Target, L-dopachrome isomerase from Pusillibacter faecalis: MPHIQVNATCPIDREQEQQLIAQIGDAISLLPGMKAEYLMIRLEDDCRLFFGGTGSCAFVEIDRFGRIPEEASQALTERLSDILERVLDISRDRMYLKYTENPYWGCHGRNF

Starting nanobody (VHH): EVQLVESGGGLVQAGGSLRLSCVASGIDVEDEVLAWYRQPPGNERDWVATIFDDLIKYADSVKGRFTVSRDNAKNTLYLQMNSLEPEDTATYYCWDPMYDIWGQGTLVTVSS

The two are predicted to dock like this:
Amino acid sequence: MPHIQVNATCPIDREQEQQLIAQIGDAISLLPGMKAEYLMIRLEDDCRLFFGGTGSCAFVEIDRFGRIPEEASQALTERLSDILERVLDISRDRMYLKYTENPYWGCHGRNF
Amino acid sequence: EVQLVESGGGLVQAGGSLRLSCVASGIDVEDEVLAWYRQPPGNERDWVATIFDDLIKYADSVKGRFTVSRDNAKNTLYLQMNSLEPEDTATYYCWDPMYDIWGQGTLVTVSS
Repeated sequence: MPHIQVNATCPIDREQEQQLIAQIGDAISLLPGMKAEYLMIRLEDDCRLFFGGTGSCAFVEIDRFGRIPEEASQALTERLSDILERVLDISRDRMYLKYTENPYWGCHGRNF
Repeated sequence: EVQLVESGGGLVQAGGSLRLSCVASGIDVEDEVLAWYRQPPGNERDWVATIFDDLIKYADSVKGRFTVSRDNAKNTLYLQMNSLEPEDTATYYCWDPMYDIWGQGTLVTVSS
């Protein structure tokens, strides 16, 4: 019941994809009660994102069922920023990360 | 192996109270998403309440009358049901959506 979507202006090749999946999967445990096996990751590359300045940029969406504690969100932002800098060579100055708390989440044909 | 076992159901007069228990094994109730569902005779299962971390939410029909709590030391989820009405008559289930595991259910009958 966590979902992370990475929208990047640069292309993401197969090796980078595998690194992102593994590293983002490891990072999700910074949110209490989350495990990599619960996480759905969506990667969008070659996105038409316009953000002032030069170079690649990214928009990251983090969706979670329930509350996201402030300190956990800060830790996850730092970790995801590190991951995108190392794997995609995107400066953290050219990223937005947006967190959404969701009171409704469904799986197995039912909400919880 | 994840297991959930409900207990505490029974016959009660309208306006009365009952406390249901759901004992978990193979997971920690402290860390897990858990929900209460109920199935009235001849009807589909209806959502009652969900607990995850510090989030507790209730169906409108039970809000103010039912309270979810847990005892992490006993690895047990509780449903305290007050001001019971005949419409609350159902088999009550606890559910772990992440593993799609249900308990066997416990029957609550509210007589007028």

The site on the target consisted mostly of loops (M1, P32 to K35, G66, R67, and parts of the stretch from P103 to F112), together with helix residues E37 and Y38 and strand residues R64 and F65. The nanobody met it with all three CDRs and a few framework residues. Its numbering here is sequential rather than by an antibody scheme. All structures, and all gains, losses and ties in binding, were computed rather than measured.

## Mutant 1: L55V and P97T

Our calculations indicated that L55V with P97T disfavored complex formation. In the starting nanobody, L55 in CDR2 lay against target F65, while P97 in CDR3 touched target F112 and made a backbone hydrogen bond to H108. The mutant could not be placed reliably, and neither mutation could be blamed individually.

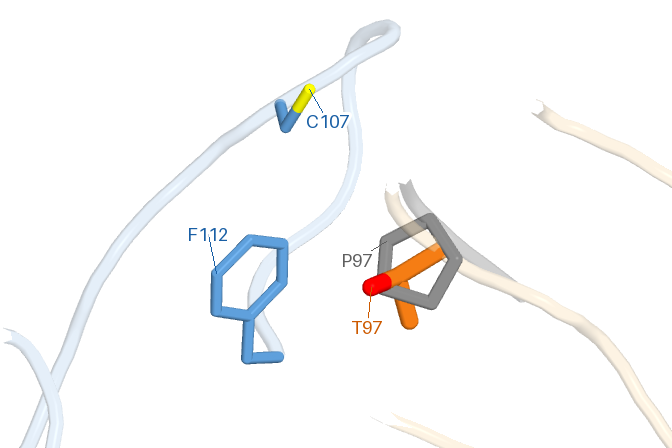
P97T beside target C107 and F112, with the old side chain in gray, the new one in orange and target residues in blue. These views use one predicted model apiece and draw its polar contacts as dashes; the text follows the consensus of the predictions, so the two can differ.

## Mutant 2: D54E

The sequence containing D54E was predicted to bind about as tightly as before. D54 in CDR2 formed a salt bridge with target R67, whereas the longer glutamate kept no consistent contact. That exposed ion pair apparently contributed little.

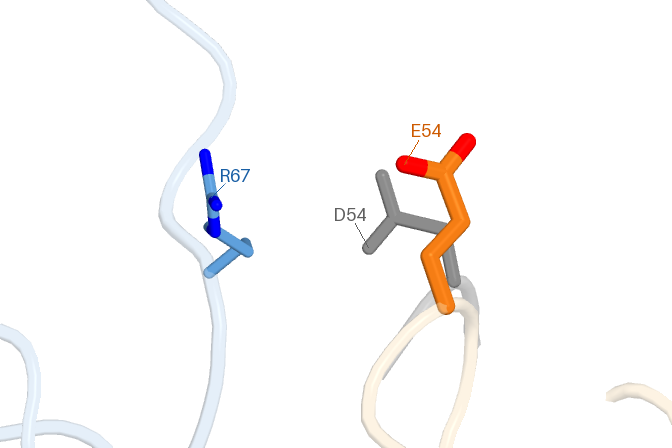
D54E beside target R67.

## Mutant 3: T50F

Modeled next was T50F, and it appeared to impair binding severely. T50 in CDR2 sat against target F65 and F112, and the mutant had no dependable binding pose. There was probably no room there for another ring.

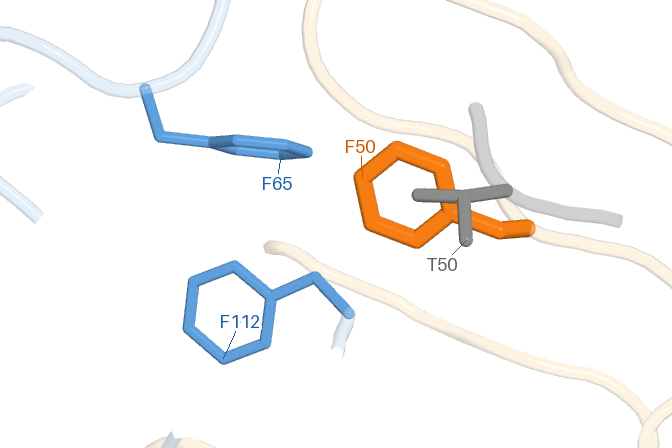
T50F with target F65 and F112.

## Mutant 4: P97R and Y99F

Carrying P97R and Y99F, the modeled complex appeared far less stable than that of the working design. These CDR3 mutations put a long, charged side chain where proline had met target F112 and removed the hydroxyl that bonded to target E37. Either could have been costly, but the pose was too uncertain to tell.

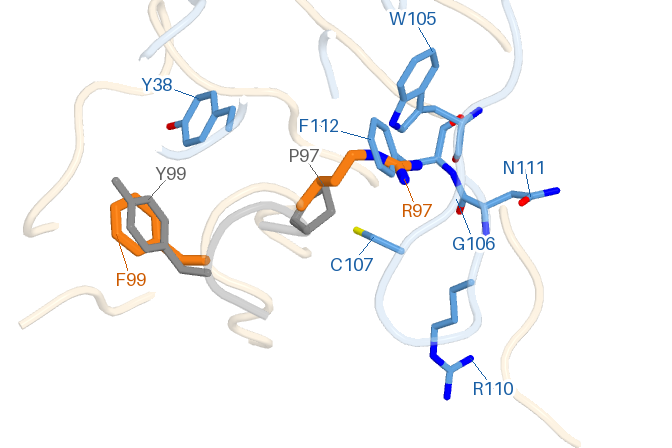
P97R and Y99F overlaid on the working design's pose, with target Y38, W105 to C107 and R110 to F112.

## Mutant 5: F52V and P97F

By the model's reckoning, the F52V and P97F mutant was a weaker binder than the working design. F52 in CDR2 spanned target M1, G33, M34, R64 and F65, while valine reached only M1. F97 added contacts with target Y38 and C107, but the interface also shifted, and binder K57 lost its hydrogen bond to the target F112 backbone. The new contacts apparently did not offset the losses.

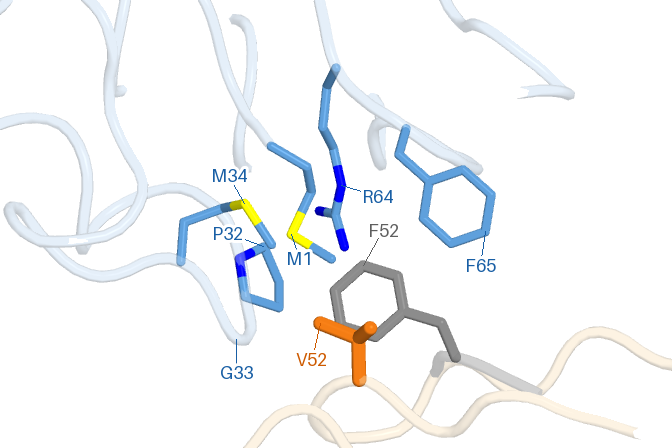
F52V with target M1, P32, G33, M34, R64 and F65.

## Mutant 6: D100I

The D100I mutant showed reduced predicted binding. D100 in CDR3 rested against target H108, and with isoleucine no trustworthy pose emerged. A branched, hydrophobic side chain may have been a poor partner for the polar histidine.

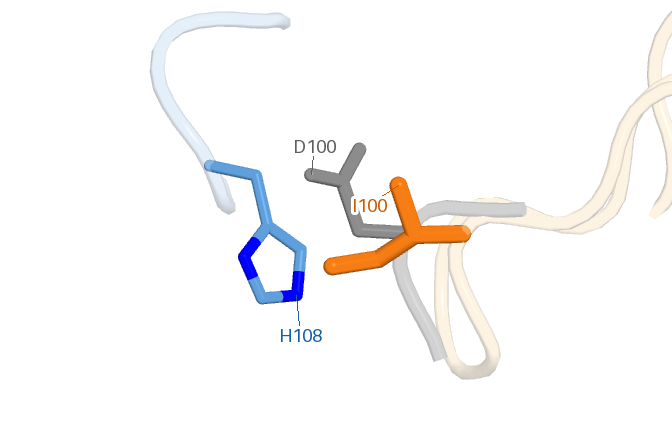
D100I beside target H108.

## Mutant 7: L55F

Our calculations indicated that L55F favored complex formation. Leucine had touched only target F65, but phenylalanine also reached G66, R67 and P103. The broader nonpolar face probably outweighed the lost hydrogen bonds from binder E32 to target Y38 and binder Y99 to target E37. This mutant became the working design.

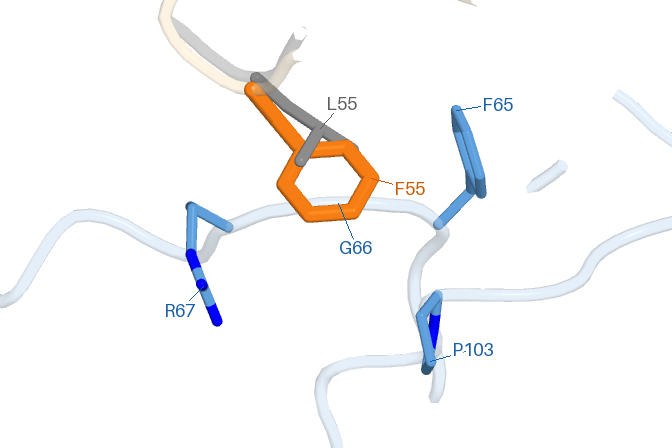
L55F with target F65, G66, R67 and P103.

## Mutant 8: D100N

The sequence containing D100N was predicted to bind with essentially unchanged tightness. Asparagine, similar in shape to aspartate, kept the contact with target H108. Together with D100I, this suggested that polarity or shape mattered here more than charge. D100 was retained.

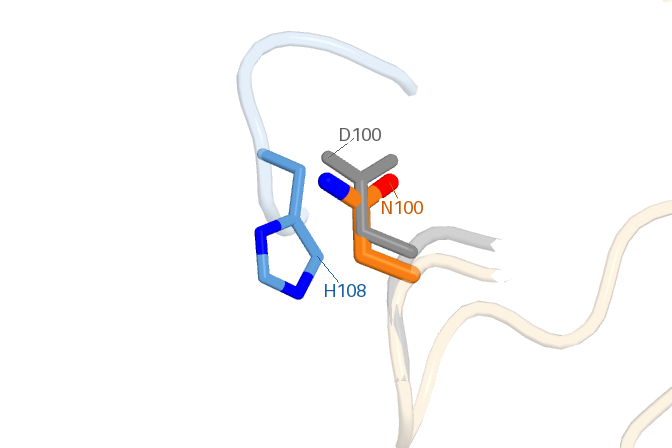
D100N beside target H108.

## Mutant 9: D31H and E32I

Here D31H and E32I were modeled together, and they appeared to enhance binding. In CDR1, D31 had only grazed target G33, and E32 had grazed Y38. H31 settled against target P32, while I32 found no lasting partner and binder V33 lost touch with target M1. The histidine contact or the removal of negative charge may have helped, but the mutations were never separated. Both were carried forward.

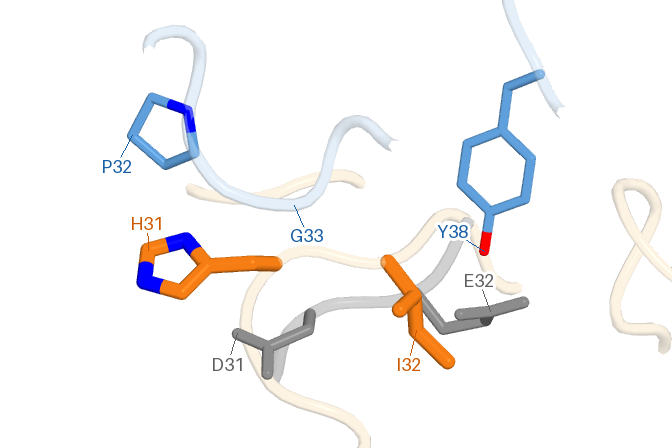
D31H and E32I with target P32, G33 and Y38.

## Mutant 10: T50S and Y99F

With T50S and Y99F, the modeled complex appeared less stable. Serine lost threonine's contact with target F65 and scarcely reached F112. Y99, which by now hydrogen-bonded to target K35, E37 and Y38, gave way to a ring that merely brushed Y38. Binder H31 also left target P32. The missing methyl, the missing hydroxyl or both could have been responsible.

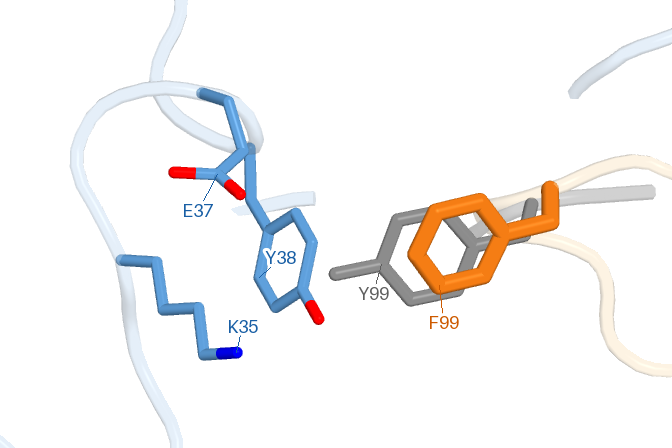
Y99F with target K35, E37 and Y38.

## Mutant 11: F52L

By the model's reckoning, F52L made a weaker binder than the working design. Phenylalanine touched target M1, M34, R64 and F65, and leucine kept only F65. Hydrophobicity alone seemed insufficient without the ring's reach.

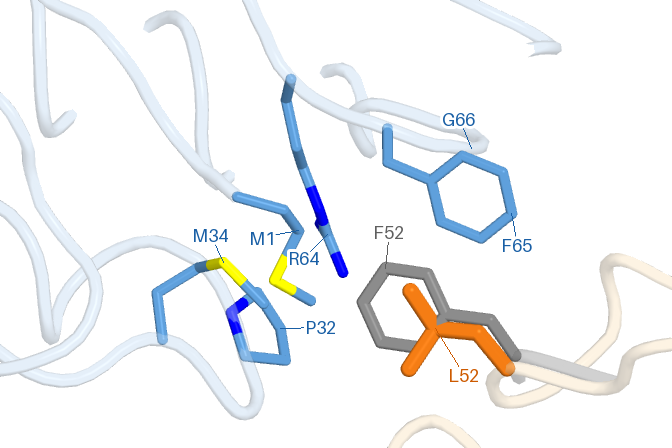
F52L with target M1, P32, M34, R64, F65 and G66.

## Mutant 12: V33L

The V33L mutant showed reduced binding in the calculations. Valine and leucine at this CDR1 position both lay against target F65 and F112, so the contacts did not explain the drop. The larger side chain may have fitted less comfortably.

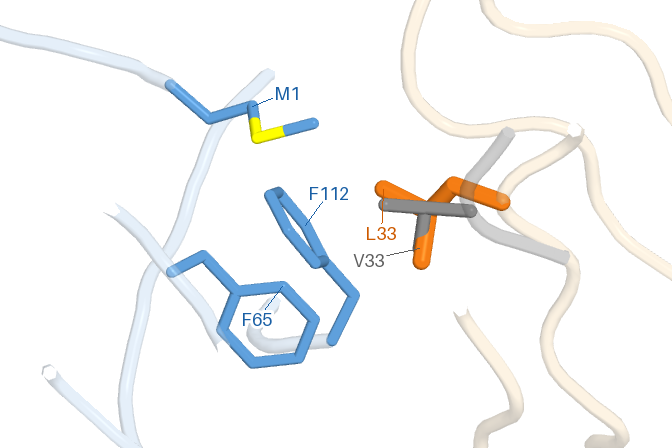
V33L with target M1, F65 and F112.

## Mutant 13: P97G

Our calculations indicated that P97G favored complex formation. Glycine kept the backbone hydrogen bond to target H108 but gave up proline's contact with F112. Binder Y37 also lost target R110 and N111, and binder W95 lost H108. These losses did not explain the gain, though glycine may have let CDR3 adopt a less strained shape. P97G joined the working design.

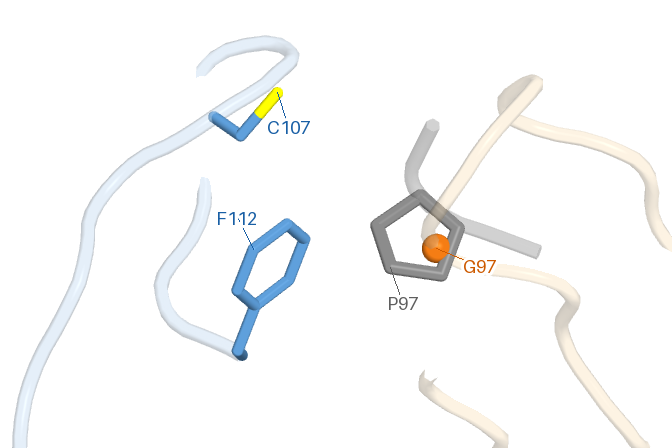
P97G with target C107 and F112.

## Mutant 14: M98W and Y99S

The sequence containing M98W and Y99S was predicted to bind far more loosely. In CDR3, tryptophan kept methionine's contact with target Y38, added E37 and took over the backbone hydrogen bond to H108 from binder G97. Serine lost tyrosine's hold on target E37 and Y38 and only skimmed H108. A new salt bridge from binder D53 to target R64 did not compensate. Losing the tyrosine was a plausible cause, as was the bulk of W98.

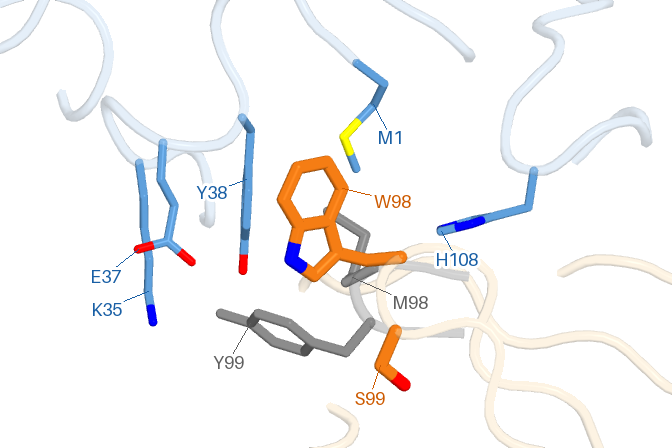
M98W and Y99S with target M1, K35, E37, Y38 and H108.

## Mutant 15: F55L

Modeled in this case was the reversion F55L, and it appeared to impair binding. Leucine again touched only target F65, giving up G66, R67 and P103, and binder T50 lost F65. Gains elsewhere, including the salt bridge from binder D53 to target R64, fell short. This supported the value of a ring at position 55.

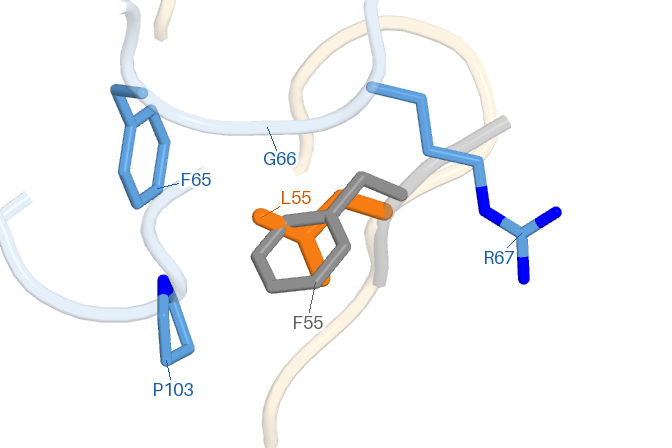
F55L with target F65, G66, R67 and P103.

## Mutant 16: F52I and M98I

Carrying F52I and M98I, the modeled complex appeared much less stable. I52 kept only target F65, as leucine had. I98 touched target M1 and Y38 and made a backbone hydrogen bond to H108, but binder Y99 no longer lay against Y38. Losing the F52 ring probably accounted for part of the drop, while the share due to M98I remained unknown.

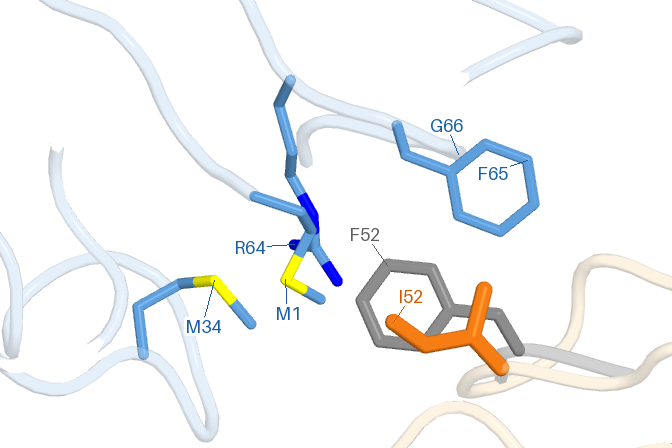
F52I with target M1, M34, R64, F65 and G66.

## Mutant 17: F55Y

By the model's reckoning, the F55Y mutant was about as good a binder as the working design. Tyrosine covered the same target residues, F65, G66, R67 and P103, and its hydroxyl brought no evident benefit. F55 was kept.

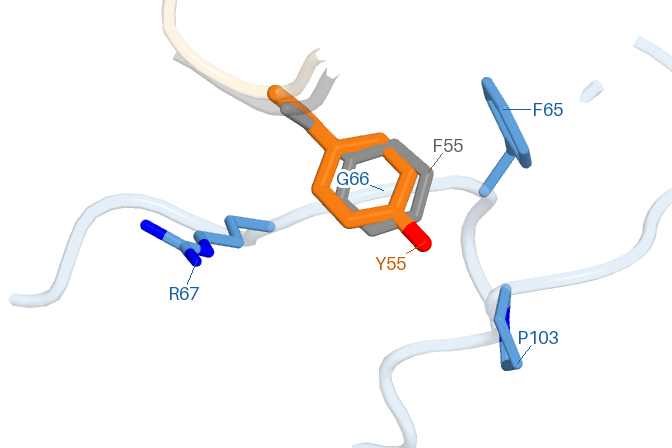
F55Y with target F65, G66, R67 and P103.

## Final design and the target's preferences

The best design came from mutant 13 and carried D31H, E32I, L55F and P97G. It was predicted to bind far better than the starting nanobody, with a confidently modeled interface.

Final sequence: EVQLVESGGGLVQAGGSLRLSCVASGIDVEHIVLAWYRQPPGNERDWVATIFDDFIKYADSVKGRFTVSRDNAKNTLYLQMNSLEPEDTATYYCWDGMYDIWGQGTLVTVSS

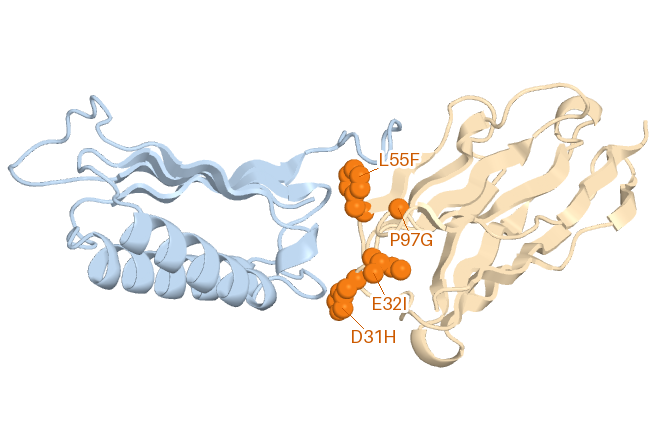
The final complex, with the target in pale blue, the nanobody in pale orange and side chains that differ from the start as orange spheres.

The predictions favored a nonpolar cluster around target F65 and F112. Within it, the binder did best with phenylalanine at 52, phenylalanine or tyrosine at 55, and compact V33 and T50. Binder K57 hydrogen-bonded to the target backbone at P103 and F112, and framework W102 and CDR3 W95 lay against target R110, although none of these three was mutated.

Elsewhere in CDR3, the predictions favored glycine at 97 and aspartate or asparagine at 100, both next to target H108. They also favored keeping M98 against target Y38, and Y99 hydrogen-bonded to E37 and Y38, though these were changed only alongside other mutations. In CDR1, H31 and I32 were favored as a pair, with the histidine on target P32 and G33.

The changes to avoid, by the same predictions, were aliphatic residues at 52 or 55, larger side chains at 33 or 50, and isoleucine at 100. Salt bridges to target R64 or R67 appeared to be no substitute for well-fitted aromatic packing.